# An antibody interface with ribosomal protein bS20

The target is bS20, a protein of the small ribosomal subunit, from an unclassified Ignavibacteriota bacterium. Its site comprises two helical stretches and the short loop between them, and the binder is an antibody Fv. All structures and binding effects described here are computed predictions, not experimental findings.

Target sequence: MANHQSSVKRIRQTKKRNLYNREYKKQVRVAVRAVRESTEYATGMDNLSTAIKVLDRASAKGILHKNNVSRRKSRLSKFIKSLKKD

Starting Fv: VH: QVQLVQSGAEVKKPGASVKLSCKASGYTFTEYYMHWVRQAPGQSLEWLGWIRPKDGKTQYSQKFQDRVTITRDTSARTSYMELSSLRSGDTAVYFCARGRLTRFSVVFNYWGKGTLVTVSS VL: DIQMTQSPDSLAVSLGERATINCKSSQSLLSSSGEINGLAWYQQKPGQPPKVLIYWALIRASGVPDRFSASGSGTDFTLTISSLQAADVAVYYCHQSHSSPYTFGQGTKVEIK

Computed backbone of the complex, before any changes:
């Protein structure tokens, strides 16, 4: 009886966590896309800053593993630096 | 820190022109578009146009294309907006705003405080 | 031109309650890549310039409290204030920058009930 109510609570909390994670992963996807669509260095750096903040927050909340976040930040940074004019 | 400092309020008669200024600081002026947006008393915002400071290219809202001219002086880090053939419907607060551009959108993340232009007979 | 229509025009909400503002565009604001909507939400208090709250339909701007959130894609967008505070009394505008001329909604005035 107590185990049944504990199971219902766990299922409800799992659904809430999955929805929260899905919404946050959508924000990550949008922010990363904005970086990849950048064509100018200065505005690209602004978009990169946004993506870094969204990625770091996702790591801090346990939504993404920090090694994943670190790899994405590195790849995005390299892409934006390639837009810099000599 | 990014700042956009706008010129002072103006009172004009119908048929006159007005030229407003927006001085930018805290960023590389030539790397961001400057936008001009107005707001009549009690009404919504209305986009007038943008200028690319690097080369002076502009795009204007078609509604204002015949009357608005947006320019810049890169050495002064200043954009100007001139509106001609003023009428009472042009009474508004005129803002400059720095655009944060992606390929498919612009975000106005920095705004001047606005300049009130009053057109009265 | 893309028309932006907000609903409601004004909204009275008790302190701590949820405020919901809708914005509808006459054309899709979704980029050709299918990922980014050229839609932003602005807050404006009397005598002040607008302040961006949300951009790309989803991303909260720096310094904006977590009680502000947004959703939507294509033509239908929503701004939500999860627990209204006195500081949130303002006019809220949606804005499209998908295509020129960039256009704003008519605004939604949010007041404390």
């Amino acid at each position: 009886m107590a185990n049944h109510q504990s199971s219902v609570k766990r299922i409800r909390q799992t659904k809430k966590r999955n929805l929260y994670n899905r919404e946050y992963k959508k924000q990550v996807r949008v922010a990363v896309r904005a970086v990849r669509e950048s064509t100018e260095y200065a505005t690209g750096m602004d978009n990169l800053s946004t993506a870094i903040k969204v990625l770091d927050r996702a790591s801090a909340k346990g939504i993404l593993h920090k090694n994943n976040v670190s790899r994405r930040k590195s790849r995005l940074s390299k892409f934006i630096k390639s837009l810099k004019k000599d | 820190q990014v700042q956009l400092v706008q010129s002072g309020a103006e009172v004009k008669k119908p048929g006159a022109s007005v030229k407003l200024s927006c001085k930018a600081s805290g960023y590389t002026f030539t790397e961001y578009y400057m936008h001009w947006v107005r707001q009549a008393p009690g009404q919504s915002l209305e986009w007038l146009g943008w200028i690319r400071p690097k080369d002076g290219k502009t795009q204007y809202s078609q509604k204002f294309q015949d009357r608005v001219t947006i320019t810049r002086d890169t050495s002064a880090r200043t954009s100007y907006m001139e509106l001609s053939s003023l009428r009472s419907g042009d009474t508004a607060v005129y803002f400059c705003a720095r655009g944060r551009l992606t390929r498919f959108s612009v975000v106005f993340n920095y705004w001047g405080k606005g300049t009130l232009v009053t057109v009265s007979s | 031109d893309i028309q932006m229509t907000q609903s409601p025009d004004s909204l009275a909400v008790s302190l701590g309650e949820r405020a919901t503002i809708n914005c509808k565009s006459s054309q899709s604001l979704l980029s050709s890549s299918g990922e980014i909507n050229g839609l932003a939400w602005y807050q404006q208090k009397p005598g002040q310039p607008p302040k961006v709250l949300i951009y790309w339909a989803l991303i909260r701007a720096s310094g904006v409290p977590d009680r502000f959130s947004a959703s939507g894609s294509g033509t239908d967008f929503t701004l939500t204030i999860s627990s209204l505070q006195a500081a949130d009394v303002a006019v809220y505008y949606c804005h499209q920058s998908h295509s020129s001329p960039y256009t704003f909604g008519q605004g939604t005035k949010v007041e404390i009930k």

Binder residues carry the prefix HC (heavy chain) or LC (light chain), and unprefixed residues belong to the target. Numbering is sequential along each chain. Each mutant is built on and compared with the current lead, initially the starting Fv.

## The light-chain loops and their heavy-chain neighbours

Is HC R100P/LC I36L predicted to bind better, worse or equivalently? About equivalently. HC Arg100, in CDR-H3, hydrogen-bonds to Asn47, Thr50 and the Asp46 backbone, whereas proline only rests against Thr43. In CDR-L1, LC Leu36 keeps the isoleucine's contacts with Arg33 and Ala34 and adds Val30. A loss and a gain may be cancelling, and neither substitution is kept.

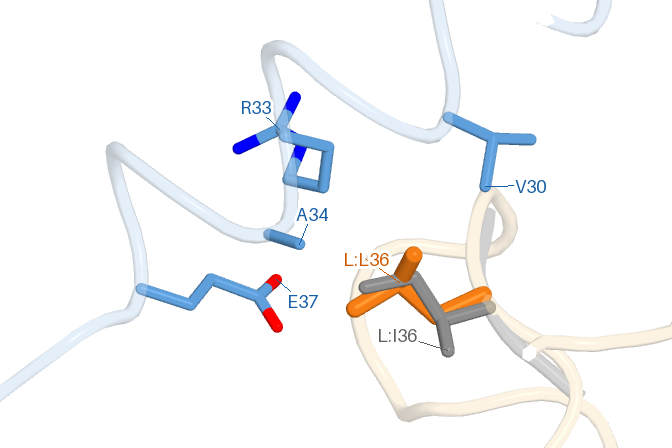
LC I36L beside Val30, Arg33, Ala34 and Glu37, with the old side chain gray, the new one orange and target residues blue. Dashes in these pictures mark polar contacts in a single prediction; some don't hold up in repeat predictions, and the text doesn't count them.

Does LC E35Y/L58T retain less predicted affinity than the current lead? Yes, far less. LC Glu35 forms a salt bridge with Arg29 and lies against Arg33, while LC Leu58, in CDR-L2, meets Lys26. The mutant cannot be placed reliably, so lost charge pairing and reduced nonpolar surface are only plausible causes.

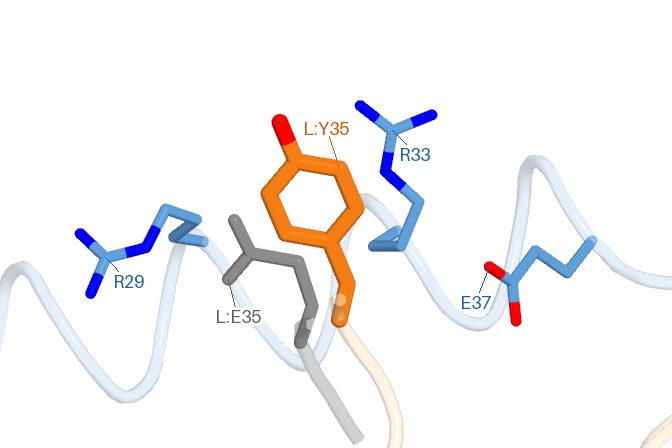
LC E35Y with Arg29, Arg33 and Glu37.

Is LC E35Y/Y55S expected to enhance or reduce affinity? It is expected to reduce it. LC Tyr35 lies against Arg29 and Arg33 but cannot form a salt bridge. The framework residue LC Tyr55 touches and hydrogen-bonds to Thr50, whereas serine makes no lasting contact. Either loss could matter.

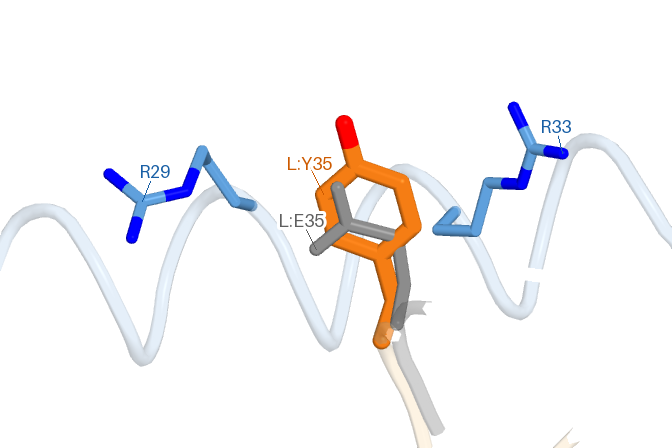
LC E35Y with Arg29 and Arg33.

Is HC L101M/LC E35D a better, worse or equivalent binder in prediction? Better, and it becomes the current lead. HC Leu101 grazes Thr43 and Asn47, and methionine grazes only Thr43. LC Asp35 keeps the negative charge, with its salt bridge moving from Arg29 to Arg33. A like-charge approach between HC Lys54 and Lys85 also disappears. Neither substitution can be credited separately.

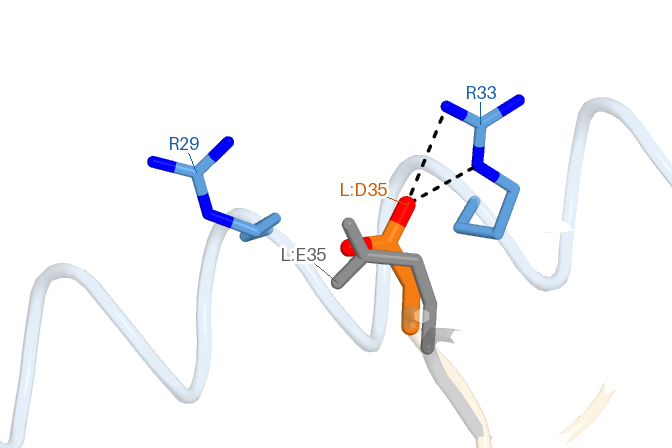
LC E35D with Arg29 and Arg33.

## CDR-H1 and the patch around Ala34

Does HC E31K hold less predicted affinity than the current lead? Yes, it holds less. Both side chains rest against Ala42, and a distant contact between LC Leu58 and Gln27 is lost. The local contacts do not explain the result, though added positive charge may suit this basic target poorly.

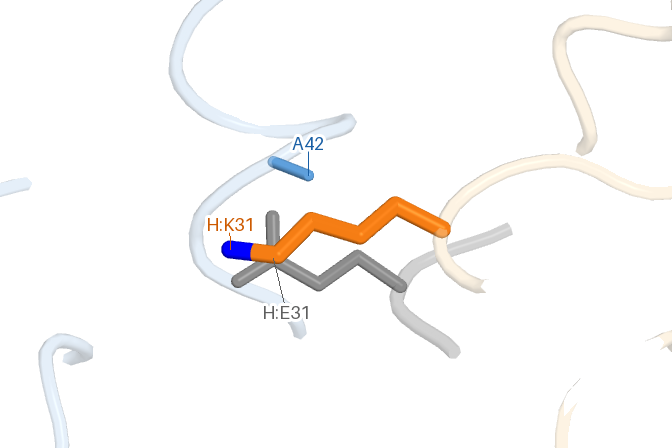
HC E31K beside Ala42.

Should HC T102R/LC I36T raise or lower affinity? A large drop is expected. In the current lead, HC Thr102 brushes Asn47 and LC Ile36 covers Arg33 and Ala34. No dependable arrangement emerges for the mutant. Arginine may crowd the interface, or the new threonine may be too small and polar for its patch.

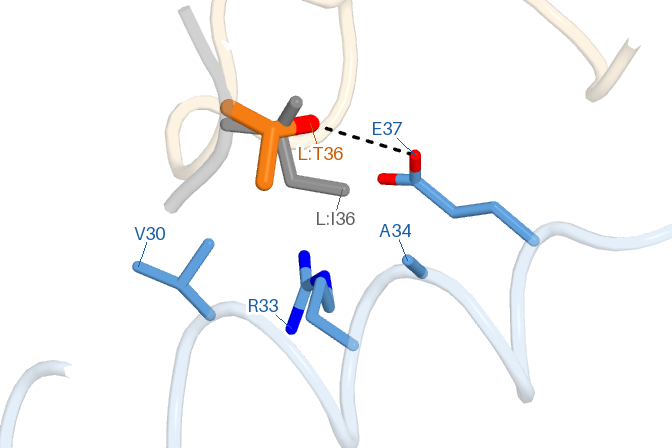
LC I36T with Val30, Arg33, Ala34 and Glu37.

Is HC Y32S modelled as a better, worse or equivalent binder? Far worse. HC Tyr32 lies across Ala42, Thr43 and Asp46, hydrogen-bonding to Asp46 and the Ala42 backbone. Serine only skims Thr43. It retains a hydroxyl, but apparently lacks the reach and surface that the ring provides.

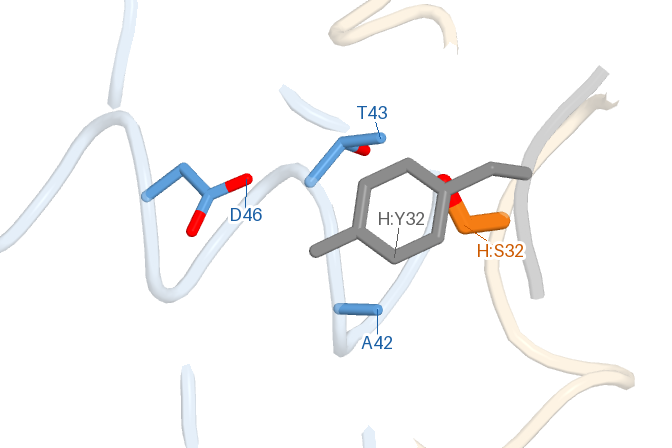
HC Y32S with Ala42, Thr43 and Asp46.

Does LC I36F/L58I retain less predicted affinity than the current lead? No, it holds more, and both substitutions are carried forward. LC Phe36 still covers Arg33 and Ala34, while LC Ile58 adds Val30 to the leucine's contacts with Lys26 and Gln27. Elsewhere, HC Thr102 reaches Glu37, HC Arg103 forms a backbone-to-backbone hydrogen bond with Glu37, and LC Arg60 no longer sits near the like-charged Arg57. The pair may seat the whole Fv more snugly.

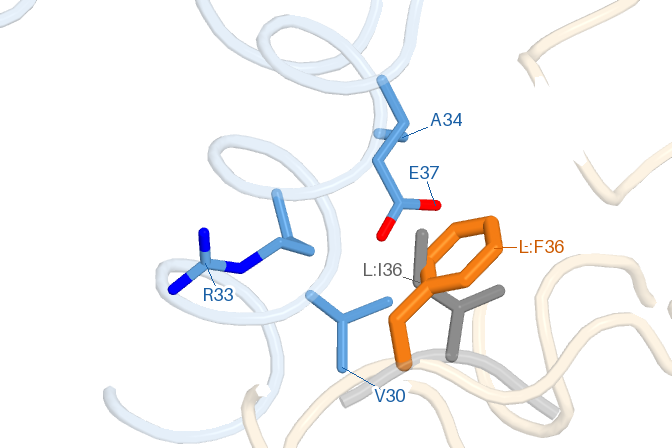
LC I36F with Val30, Arg33, Ala34 and Glu37.

## The heavy-chain loops around Asp46 and Glu37

Is HC R100P alone expected to enhance or reduce affinity? It is expected to reduce it sharply. Proline again trades the hydrogen bonds to Asp46, Asn47 and Thr50 for contact with Thr43, and HC Thr102 and HC Arg103 lose their hold on Glu37. The earlier neutral result may reflect compensation by LC I36L, or a design that had yet to form those Glu37 contacts.

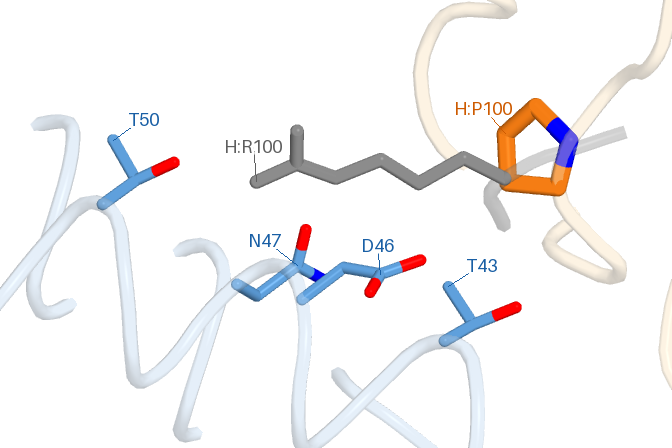
HC R100P with Thr43, Asp46, Asn47 and Thr50.

Is predicted binding better, worse or equivalent with HC R100M/T102S? Far worse, and the complex has no trustworthy geometry. Methionine is long but lacks arginine's hydrogen-bond donors. Serine removes a methyl group from HC Thr102, which now sits against Ala34 and Glu37. Their effects cannot be separated.

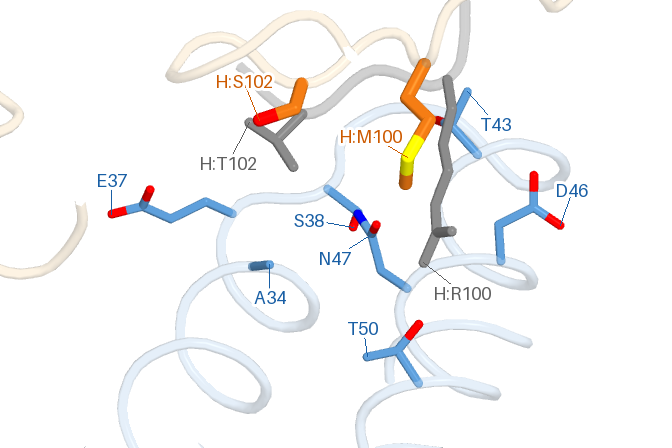
HC R100M/T102S with Ala34, Glu37, Asp46, Asn47 and Thr50.

Does HC R100H keep less computed affinity than the current lead? Yes, much less. Its placement is uncertain. Histidine can donate hydrogen bonds, but is probably too short to span Asp46, Asn47 and Thr50 as arginine does.

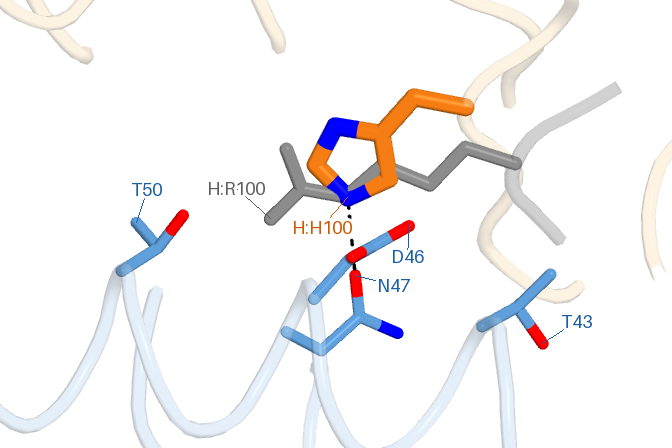
HC R100H with Thr43, Asp46, Asn47 and Thr50.

Should HC Y32L strengthen or weaken binding? It is predicted to weaken it greatly, and no reliable bound structure emerges. Leucine has neither the flat ring that covers Ala42 and Thr43 nor a hydroxyl for Asp46, suggesting that hydrophobic bulk is insufficient here.

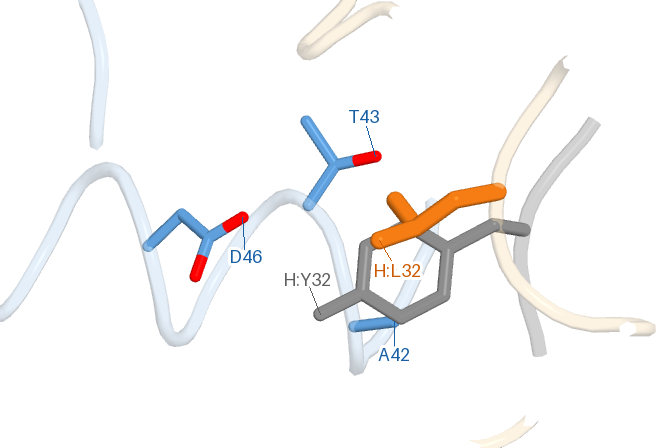
HC Y32L with Ala42, Thr43 and Asp46.

Is HC Y32T predicted to be a better, worse or equivalent binder? Far worse. Threonine gives up the tyrosine's contacts with Ala42 and Asp46 and scarcely reaches Thr43. HC Arg98 gains a salt bridge with Asp46, but this apparently cannot make up for the missing tyrosine.

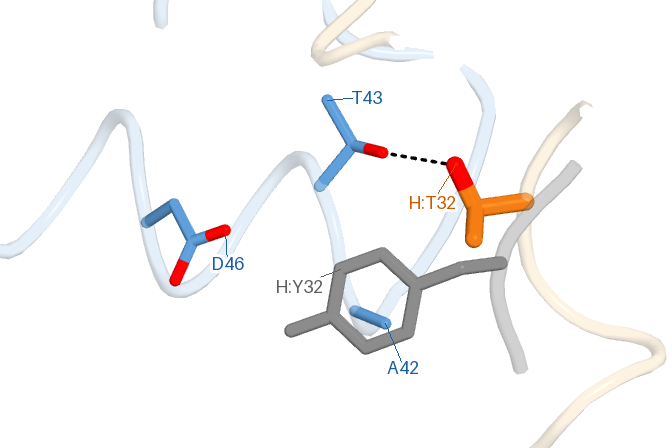
HC Y32T with Ala42, Thr43 and Asp46.

Does HC T102M retain less modelled affinity than the current lead? Yes, far less. The compact HC Thr102 fits against Ala34 and Glu37, where a longer side chain may lack room. That would agree with the earlier mutant carrying arginine here, although neither yields dependable contacts.

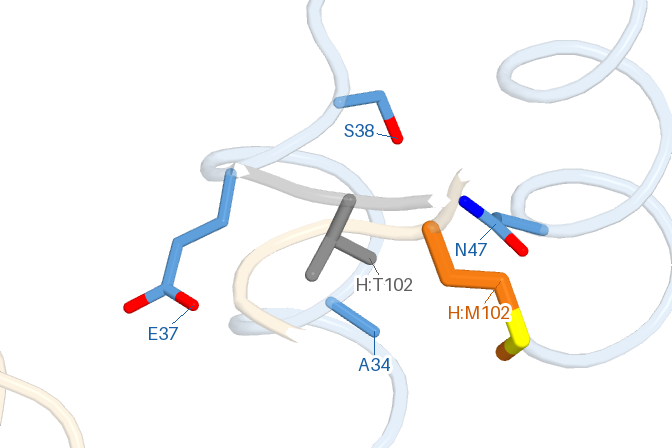
HC T102M laid onto the current lead's pose, with Ala34, Glu37, Ser38 and Asn47.

Is HC Y33T/R100Y expected to enhance or reduce affinity? A large reduction is expected. HC Tyr33 hydrogen-bonds to Glu40 in the target's loop, while threonine finds no steady partner. HC Tyr100 leans on Asp46 and Asn47 without arginine's hydrogen bonds, and HC Thr102 and HC Arg103 again release Glu37. Both substitutions may contribute.

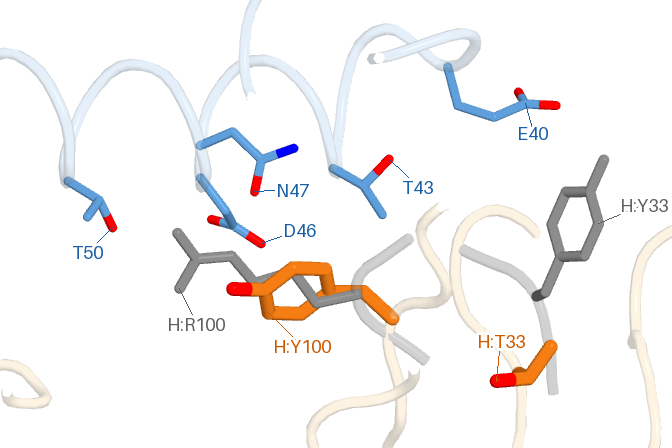
HC Y33T/R100Y with Glu40, Thr43, Asp46, Asn47 and Thr50.

## Across the helices, from Ala34 to Thr50

Does LC F36L give better, worse or equivalent predicted binding? Better, and it becomes the current lead. Leucine touches Arg33 and Ala34 just as phenylalanine does, so the contacts do not explain the gain. A smaller aliphatic side chain may simply fit more comfortably.

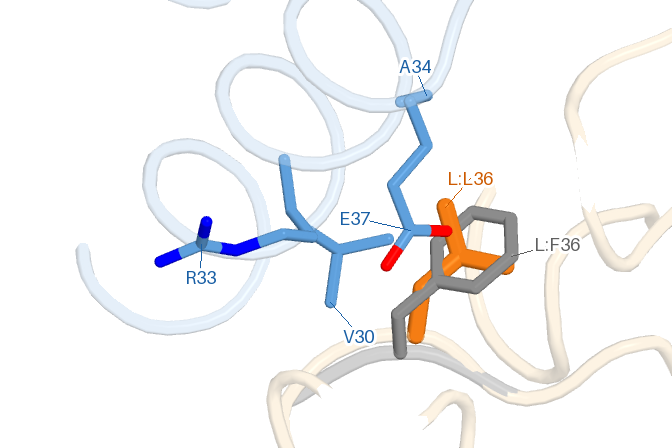
LC F36L with Val30, Arg33, Ala34 and Glu37.

Does LC W56F hold less predicted affinity than the current lead? Yes, it holds less. LC Trp56, in CDR-L2, spans Val30 and Ala34 on one helix and Asn47 and Thr50 on the other. Phenylalanine keeps only Val30 and Ala34, suggesting that bridging the helices takes the larger ring system.

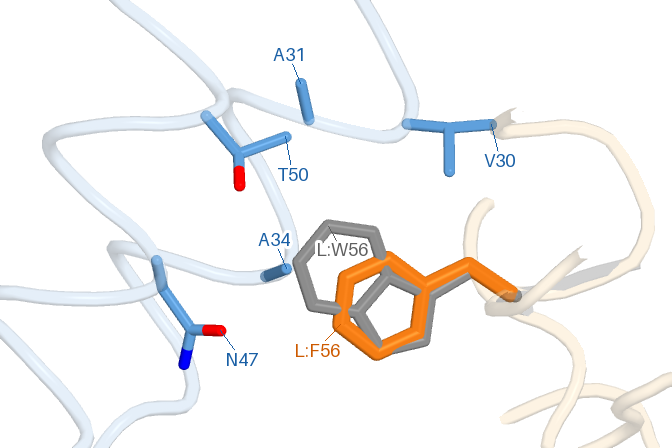
LC W56F with Val30, Ala31, Ala34, Asn47 and Thr50.

Should HC R100L enhance or reduce affinity? A reduction is expected. Leucine stays against Asp46 but loses the hydrogen bonds to its backbone, Asn47 and Thr50. HC Phe104 gains contact with Glu37, apparently too little to compensate.

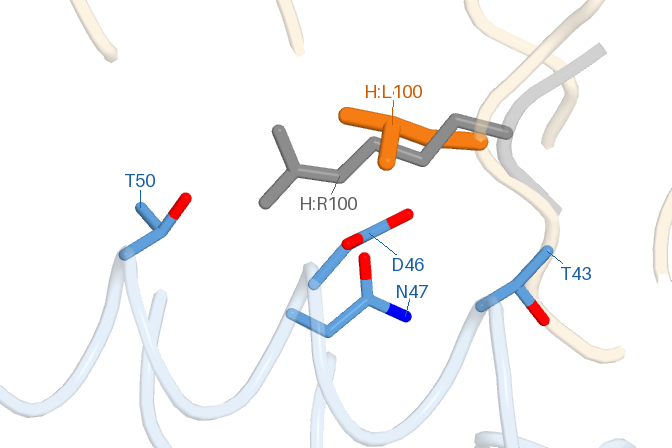
HC R100L with Thr43, Asp46, Asn47 and Thr50.

## The whole interface

The best design carries HC L101M and LC E35D/I36L/L58I. It is predicted to bind far better than the starting Fv, and its interface is modelled with confidence.

Final Fv: VH: QVQLVQSGAEVKKPGASVKLSCKASGYTFTEYYMHWVRQAPGQSLEWLGWIRPKDGKTQYSQKFQDRVTITRDTSARTSYMELSSLRSGDTAVYFCARGRMTRFSVVFNYWGKGTLVTVSS VL: DIQMTQSPDSLAVSLGERATINCKSSQSLLSSSGDLNGLAWYQQKPGQPPKVLIYWAIIRASGVPDRFSASGSGTDFTLTISSLQAADVAVYYCHQSHSSPYTFGQGTKVEIK

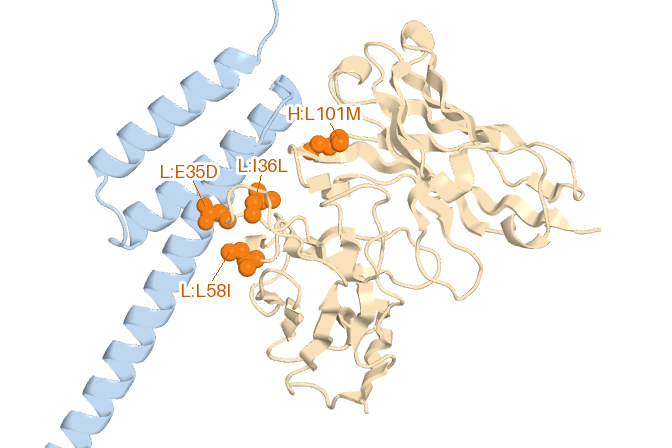
The final complex, with the target pale blue, the binder pale orange and the side chains that differ from the start as orange spheres.

On the heavy chain, the predictions favor side chains that combine reach with hydrogen bonding around Asp46: the ring and hydroxyl of HC Tyr32, and the long, donor-rich HC Arg100. They also favor a compact HC Thr102 against Ala34 and Glu37, and glutamate over lysine at HC position 31.

On the light chain, they favor an acidic residue at position 35, where the final aspartate pairs with Arg29 and Arg33. Nonpolar packing comes from LC Leu36 over Arg33 and Ala34, and from LC Trp56 across both helices. LC Asp35, LC Ile58 and HC Met101 are supported only by paired substitutions, as is keeping LC Tyr55 and HC Tyr33.

The changes to avoid, by these predictions, are replacing HC Arg100, shrinking HC Tyr32 or LC Trp56, lengthening HC Thr102 and, less certainly, removing the negative charge that faces the target's arginines.